A methionine on one of the helices of this DUF4296 domain-containing protein lies at the heart of the binding site, in a nonpolar patch bordered by charged and polar side chains.

Target sequence: MKKLFVTILVCCAFACTSPDKMPEDVMNIEQMKPIVWDMMRAGMLVQNQFRLDTATQKKEAVANYQKVFDIHGTTKDAFYHSYQYYLEHPDKHKILLDSVAAYANRQRIDLFKKLHEE

Starting minibinder, 72 residues: MEELKSELRKILFKALRELQKKLPEAIAKIEEKGKGKNPEEVEKKISKVNEEFIKIMLILFEFLIKLDFDDD

Backbone model:
Amino acid sequence: MKKLFVTILVCCAFACTSPDKMPEDVMNIEQMKPIVWDMMRAGMLVQNQFRLDTATQKKEAVANYQKVFDIHGTTKDAFYHSYQYYLEHPDKHKILLDSVAAYANRQRIDLFKKLHEE
Amino acid sequence: MEELKSELRKILFKALRELQKKLPEAIAKIEEKGKGKNPEEVEKKISKVNEEFIKIMLILFEFLIKLDFDDD
């Protein structure tokens, strides 16, 4: 009696607290987080090259983005498909941006600790 | 349209560069005002400012990425 009731209650809790189901072809926040941060850094690296004209800067940025996709085992199309999903779901987009900012700040702190130990 | 995209790209780059310059300055001000205070409280303030600047830069960068891939 009590065991069956507890089993039913647990099943209801799973249904109520299950994570949002992501489409199979959309990367979750943990997958997106390091990719987005690496892309921002790669794009910013190109913008600091004062000798390049605008068209060349764009070409170099796109090339650097492709290297980021290769490093993470993804593609331009797969990344943008996932990114479009977050744009269409503003609550998840906000969480992604917050998560990337926290990830970037953690990288700053961890780099500082590594340099202190070495 | 291409001229408009080129001008928007320049504006976005300028804004990103200004944020990159201002972030270390903001951190340095927090460190100066935090001399003699609890280092953990100083780091909390730095982390908050860093995360806020990065979120603004990410929003600008999203527009820049769209411009960089629009023609591909």

That methionine, target M40, meets M57, L58 and F61 on the binder's second helix, while the first helix lies near target M44, Q47 and K58. Each step mutates the parent sequence, the best binder so far, and only a step that improves on it is carried forward. Every structure, gain, loss and neutral result described here is computed rather than measured.

The first step, E43L with I65Y, is computed to be strongly unfavorable. Leucine 43 exchanges a salt bridge with target R108 for contact with target K113, and binder S47 also loses its hydrogen bond to that arginine. The new tyrosine extends beyond target M39 to F79, Y80 and Y83. Either the lost polar bonds or the added bulk could be responsible.

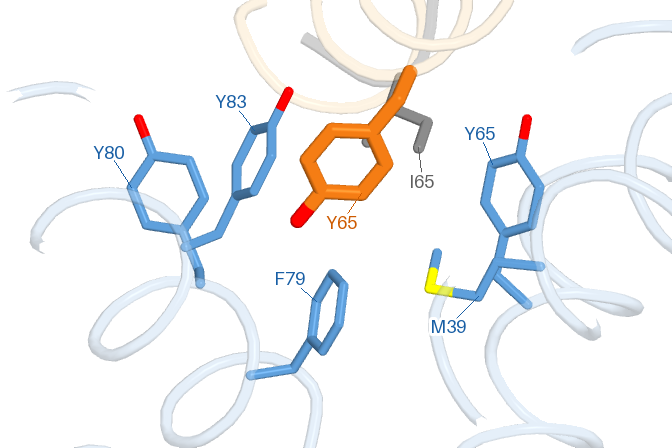
I65Y beside target M39, Y65, F79, Y80 and Y83, with the old side chain gray, the new one orange and target residues blue. Here and below, any dashes link polar atoms that lie close in one sampled model; the text goes by what most predictions agree on, which may be fewer bonds.

With L16I and E62S, the binder is predicted to bind more weakly. Isoleucine 16 rests more fully against target Q47. Binder E62 donates no charge to its serine replacement, which still touches target Y83 but lacks the glutamate's hydrogen bonds to target Y83 and H93, probably because it is too short.

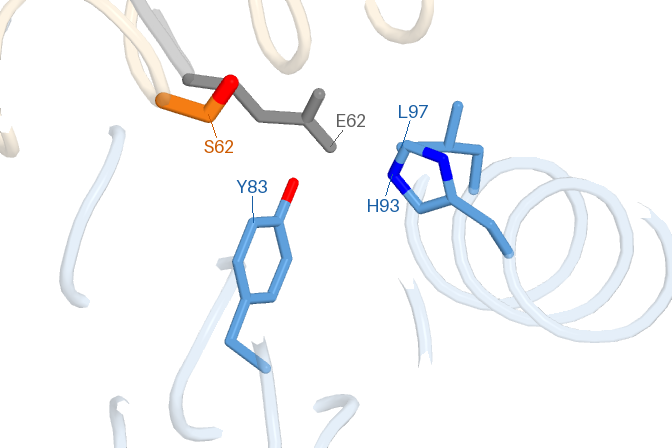
E62S with target Y83, H93 and L97.

Combining N50D and L58S is computed to be highly unfavorable. In the parent sequence, N50 hydrogen-bonds to target N105, and L58 nestles among target M40, L97 and V100. The mutant cannot be placed reliably on the target, so its contacts are unknown, although a small polar serine would be expected to suit that nonpolar patch poorly.

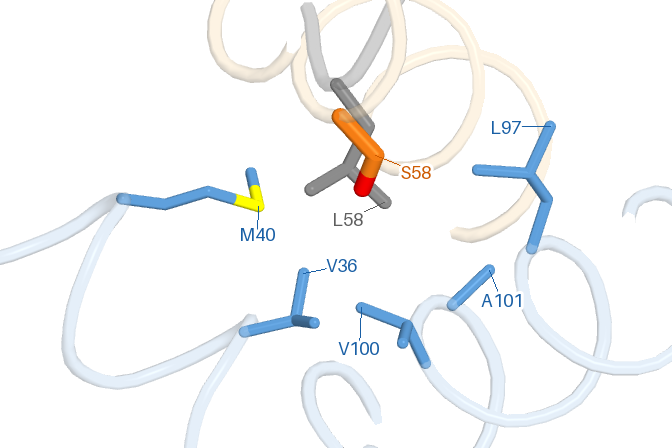
L58S with target V36, M40, L97, V100 and A101.

R9K and Q20P together give much weaker predicted binding. Where the arginine lies against target K58, the lysine brings like charges close together. Proline 20 loses the hydrogen bond to target Q47, only grazes target M44 and may also distort the first helix.

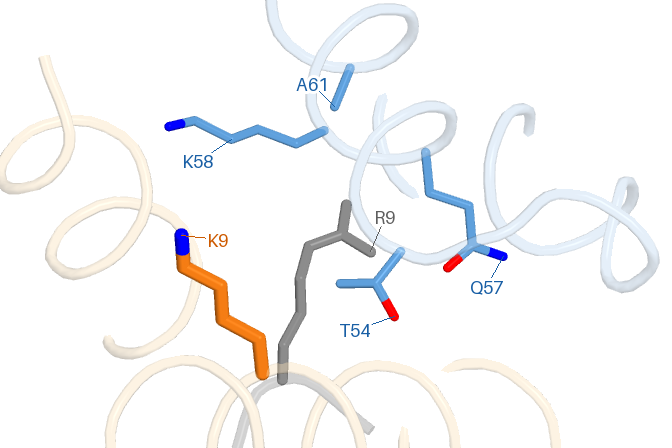
R9K with target T54, Q57, K58 and A61.

Pairing L16I with F63Y leaves predicted binding essentially unchanged, and neither is kept. Isoleucine again meets target Q47, while position 63 makes no lasting contact with either ring. Since L16I is tolerated here, E62S is the likelier cause of the loss in the second step.

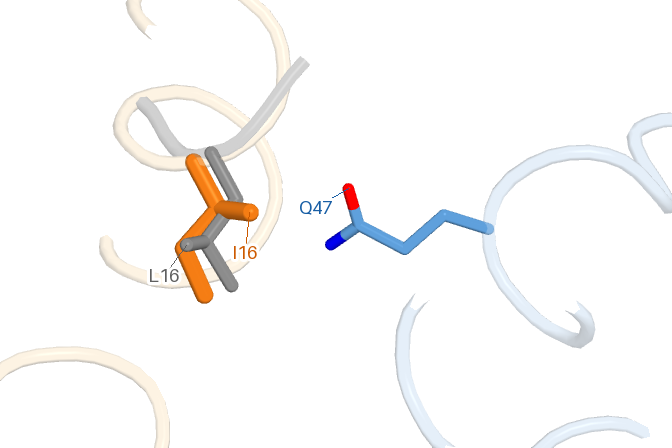
L16I beside target Q47.

F69M with D71E is computed to be about neutral, so the parent sequence stands. The binder's phenylalanine touches target Y65, F69, K76 and Y80, whereas the methionine touches target Y80 and Q84. Either acid at position 71 forms a salt bridge with target K58. An aromatic ring therefore seems dispensable at binder position 69.

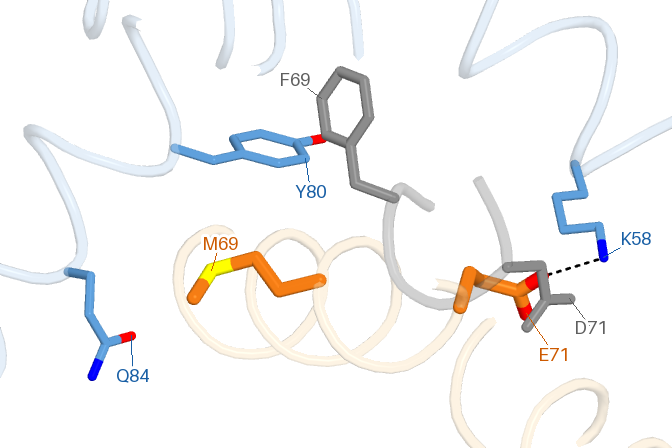
F69M and D71E with target K58, Y80 and Q84, the old binder overlaid on the new pose.

The variant carrying Q20A and E51I is predicted to bind more tightly and becomes the parent sequence. Alanine 20 gives up the hydrogen bond to target Q47 and most of the contact with target M44. Isoleucine 51 retains the glutamate's contacts with target A101 and N105, though not A102. The contacts do not readily explain the gain. A nonpolar neighbor may suit target A101 better than a charge, and alanine favors helices, but neither mutation is tested alone.

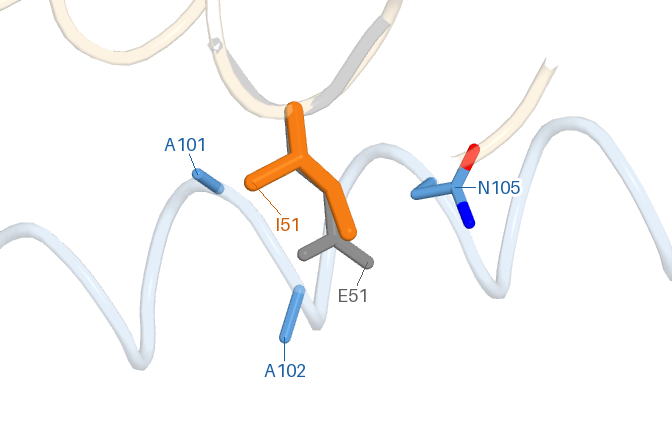
E51I with target A101, A102 and N105.

Adding I65L and F69I is computed to be favorable, and both join the parent sequence. Position 65 shifts from target Y65 and Y80 to target M39 and Y65. Position 69, which spans target M39, Y65, F69, K76 and Y80 before the change, keeps only the last of these. The two aliphatic side chains may fit this surface better as a pair. Binder E62 also gains contact with target L97, and binder L67 makes a backbone hydrogen bond to target K58.

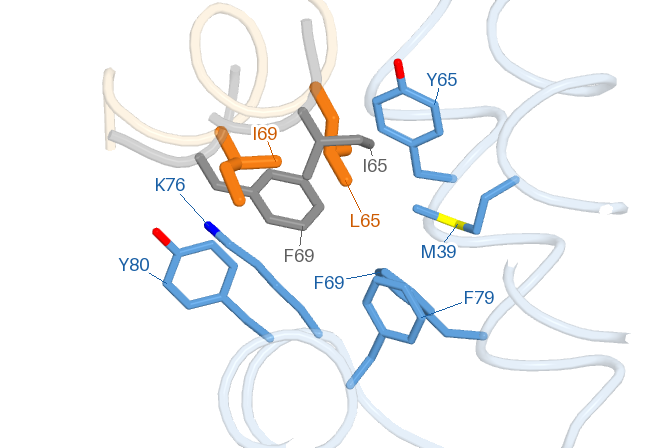
I65L and F69I with target M39, Y65, F69, K76, F79 and Y80.

R9S with E62L weakens predicted binding. Serine 9 loses the arginine's contacts with target T54, Q57 and K58, including a hydrogen bond to the glutamine. Leucine 62 still touches target Y83 but cannot hydrogen-bond to it or to target H93. As with E62S, the result suggests that nonpolar contact alone does not replace the glutamate, though R9S may share the cost.

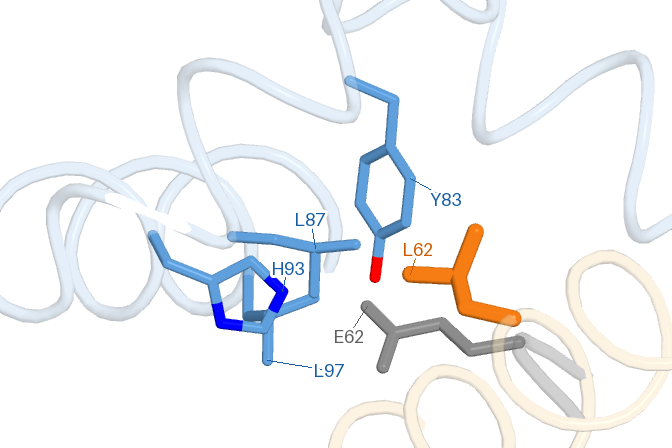
E62L with target Y83, L87, H93 and L97.

The next step, R9E with I46L, is computed to be very unfavorable. Glutamate 9 forms a salt bridge with target K58 but leaves target T54 and Q57, and position 46 remains marginal to the interface. The binder shifts, and its E43 loses the salt bridge with target R108. The new charge pair apparently cannot offset these changes.

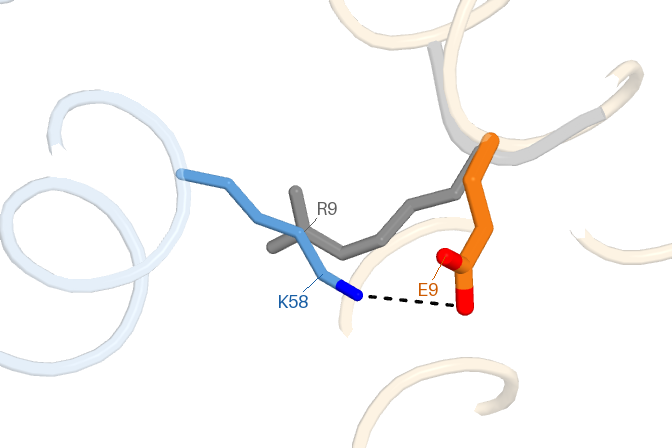
R9E beside target K58, the old binder overlaid on the new pose.

A binder with F13W and L16W is predicted to bind more weakly. Tryptophan 13 turns a glancing approach into contact with target G43, M44 and Q47, and tryptophan 16 reaches target M40 as well as M44. Binder M57, however, loses target M44, so the large rings may displace existing packing.

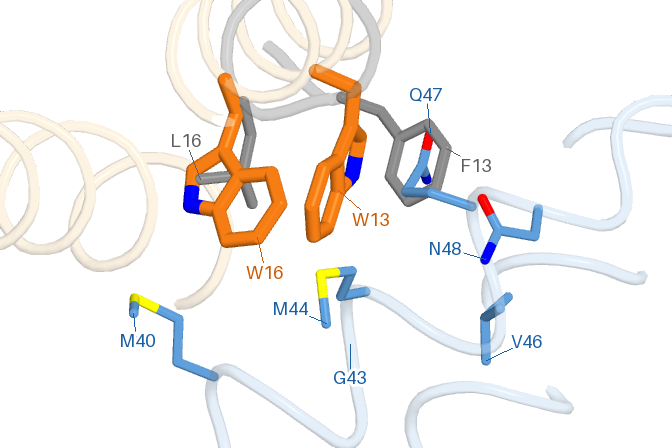
F13W and L16W with target M40, G43, M44 and Q47.

For F13Y with F61L, the computed effect is sharply unfavorable. Tyrosine 13 moves against target Q57. Binder F61 spans target M39, M40 and Y65, whereas the leucine reaches only M40 of these. A flat ring is well suited to methionine and tyrosine neighbors, and its removal plausibly leaves this part of the site underfilled.

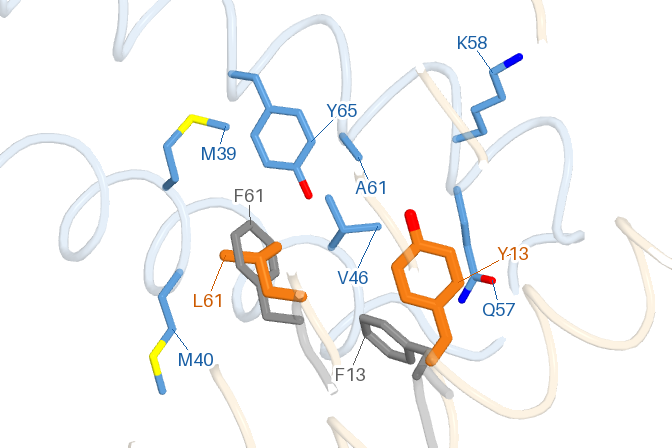
F13Y and F61L with target M39, M40, Q57 and Y65.

R9K, this time with R17F, is computed to be unfavorable. Phenylalanine 17 finds target N48, where the parent's arginine has no stable partner. Lysine 9 again sits near the like charge of target K58, without the contacts to target T54 and Q57. Positive charge alone seems a poor substitute for arginine's reach and hydrogen bonding.

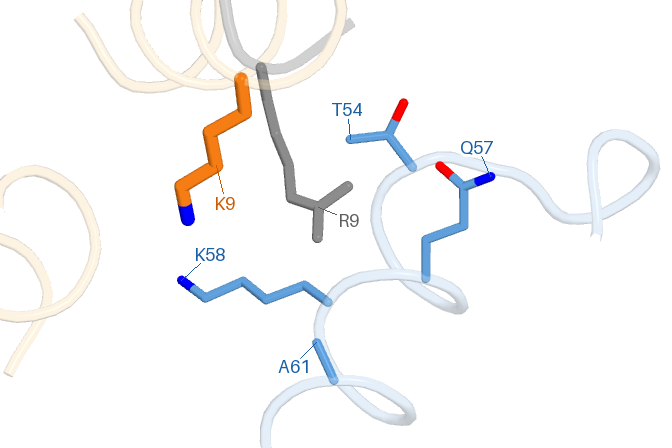
R9K among target T54, Q57, K58 and A61.

Introducing R9W and L58Y makes predicted binding far weaker. Of the arginine's partners, tryptophan keeps only target K58. Tyrosine 58 retains target M40, L97 and V100, and adds target V36 and a hydrogen bond to target Y83. Yet binder M57 loses contact with target M40, which hints that the larger ring disturbs the fit around it.

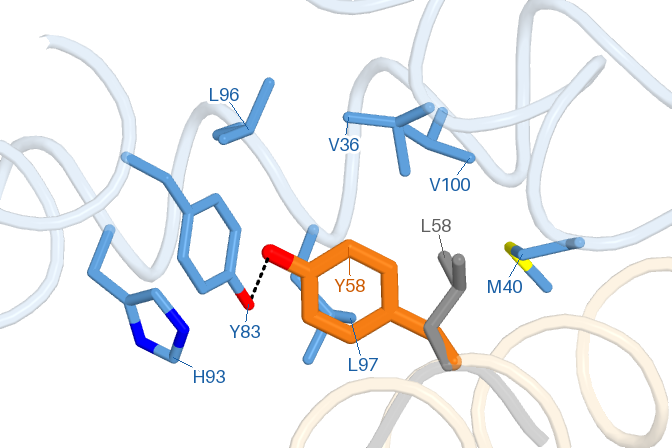
L58Y with target V36, M40, Y83, L97 and V100.

F61L combined with the reversion L65I is predicted to bind much more weakly. Leucine 61 holds target M39 and M40 but again misses target Y65. Isoleucine 65 also leaves that tyrosine, lying instead against target M39, Y80 and Y83. Both F61L variants fare badly, which points to the phenylalanine without isolating it.

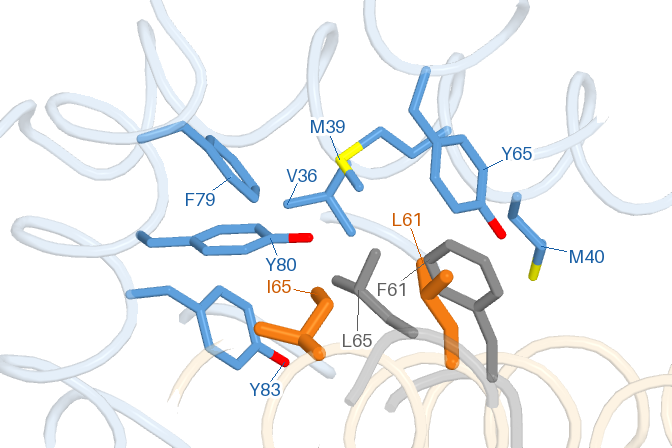
F61L and L65I with target M39, M40, Y65, Y80 and Y83.

I51V with D72E is computed to be unfavorable. Valine touches target A101 and N105 just as isoleucine does, and the previously unengaged position 72 gains a salt bridge with target K76. These contacts do not account for the decline, although the hydrogen bonds from binder S6 and L67 to the target are lost elsewhere.

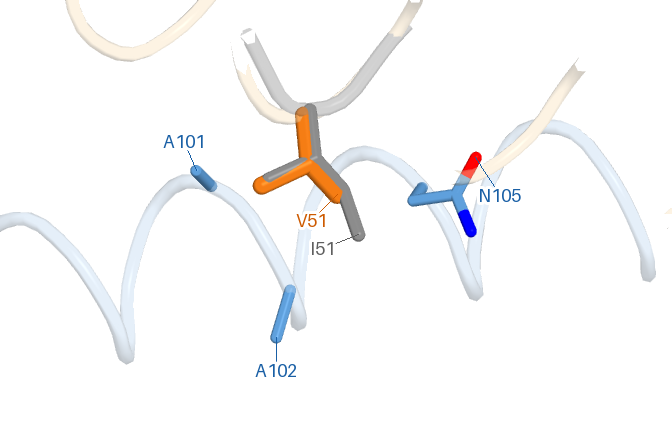
I51V with target A101, A102 and N105.

With S47R and L67F, predicted affinity falls steeply. The small serine hydrogen-bonds to target N105 and R108, whereas arginine only brushes the asparagine. Position 67 loses its backbone hydrogen bond to target K58, and the binder shifts. A long, positive side chain may be hard to accommodate so near target R108.

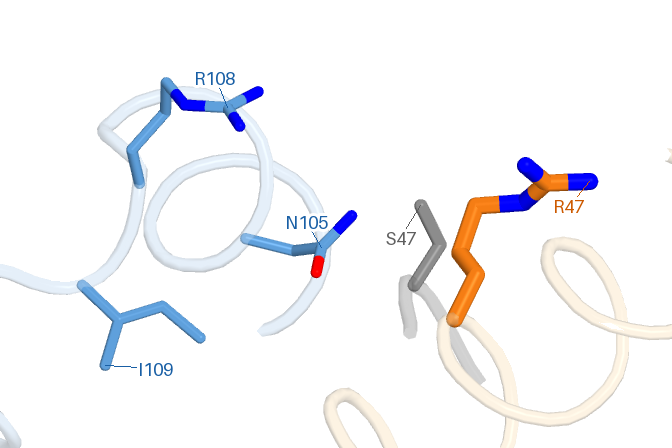
S47R with target N105, R108 and I109.

N50E together with F61Y is computed to be strongly unfavorable. Glutamate 50 preserves the hydrogen bond to target N105 and adds a salt bridge with target R108. Tyrosine 61 touches target M40 and G43 and hydrogen-bonds to the backbone of target M44, but it leaves target M39 and Y65. The hydroxyl may draw the ring out of its nonpolar seat, although a cost from N50E cannot be excluded.

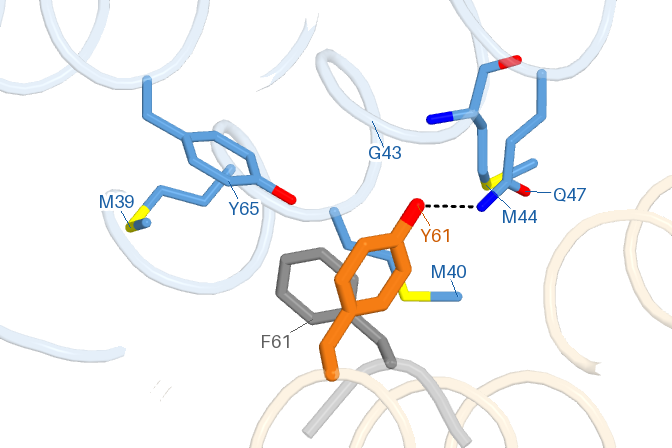
F61Y with target M39, M40, G43, M44 and Y65.

The best design overall carries Q20A, E51I, I65L and F69I. It is predicted to bind more tightly than the starting binder, with a confidently modelled interface.

Final sequence: MEELKSELRKILFKALRELAKKLPEAIAKIEEKGKGKNPEEVEKKISKVNIEFIKIMLILFEFLLKLDIDDD

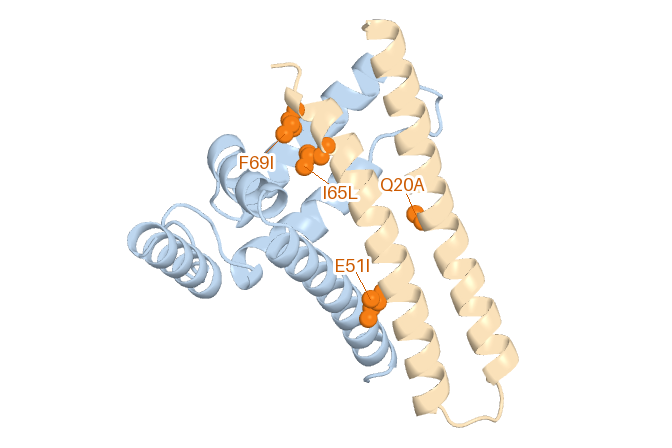
The final complex, with the target pale blue, the binder pale orange and side chains that differ from the start as orange spheres.

Against this target, the predictions favor a helix with a closely fitted nonpolar face, though paired mutations make each assignment an inference. At its center, binder L58 sits among target M40, L97 and V100, binder F61 bridges target M39, M40 and Y65, and binder M57 covers target M40 and M44. Aliphatic side chains extend this face, with binder I51 and I54 at target A101, binder L65 at target M39 and Y65, and binder I69 at target Y80.

Around that core, the predictions favor specific polar partners: binder E62 for target Y83 and H93, binder E43, S47 and N50 for the patch formed by target N105 and R108, and binder R9 along target T54, Q57 and K58. They disfavor variants with serine or tyrosine at binder position 58, leucine or tyrosine at 61, proline at 20, or replacements for those polar residues. Added bulk or a new salt bridge is no assurance of tighter predicted binding when established contacts are lost in exchange.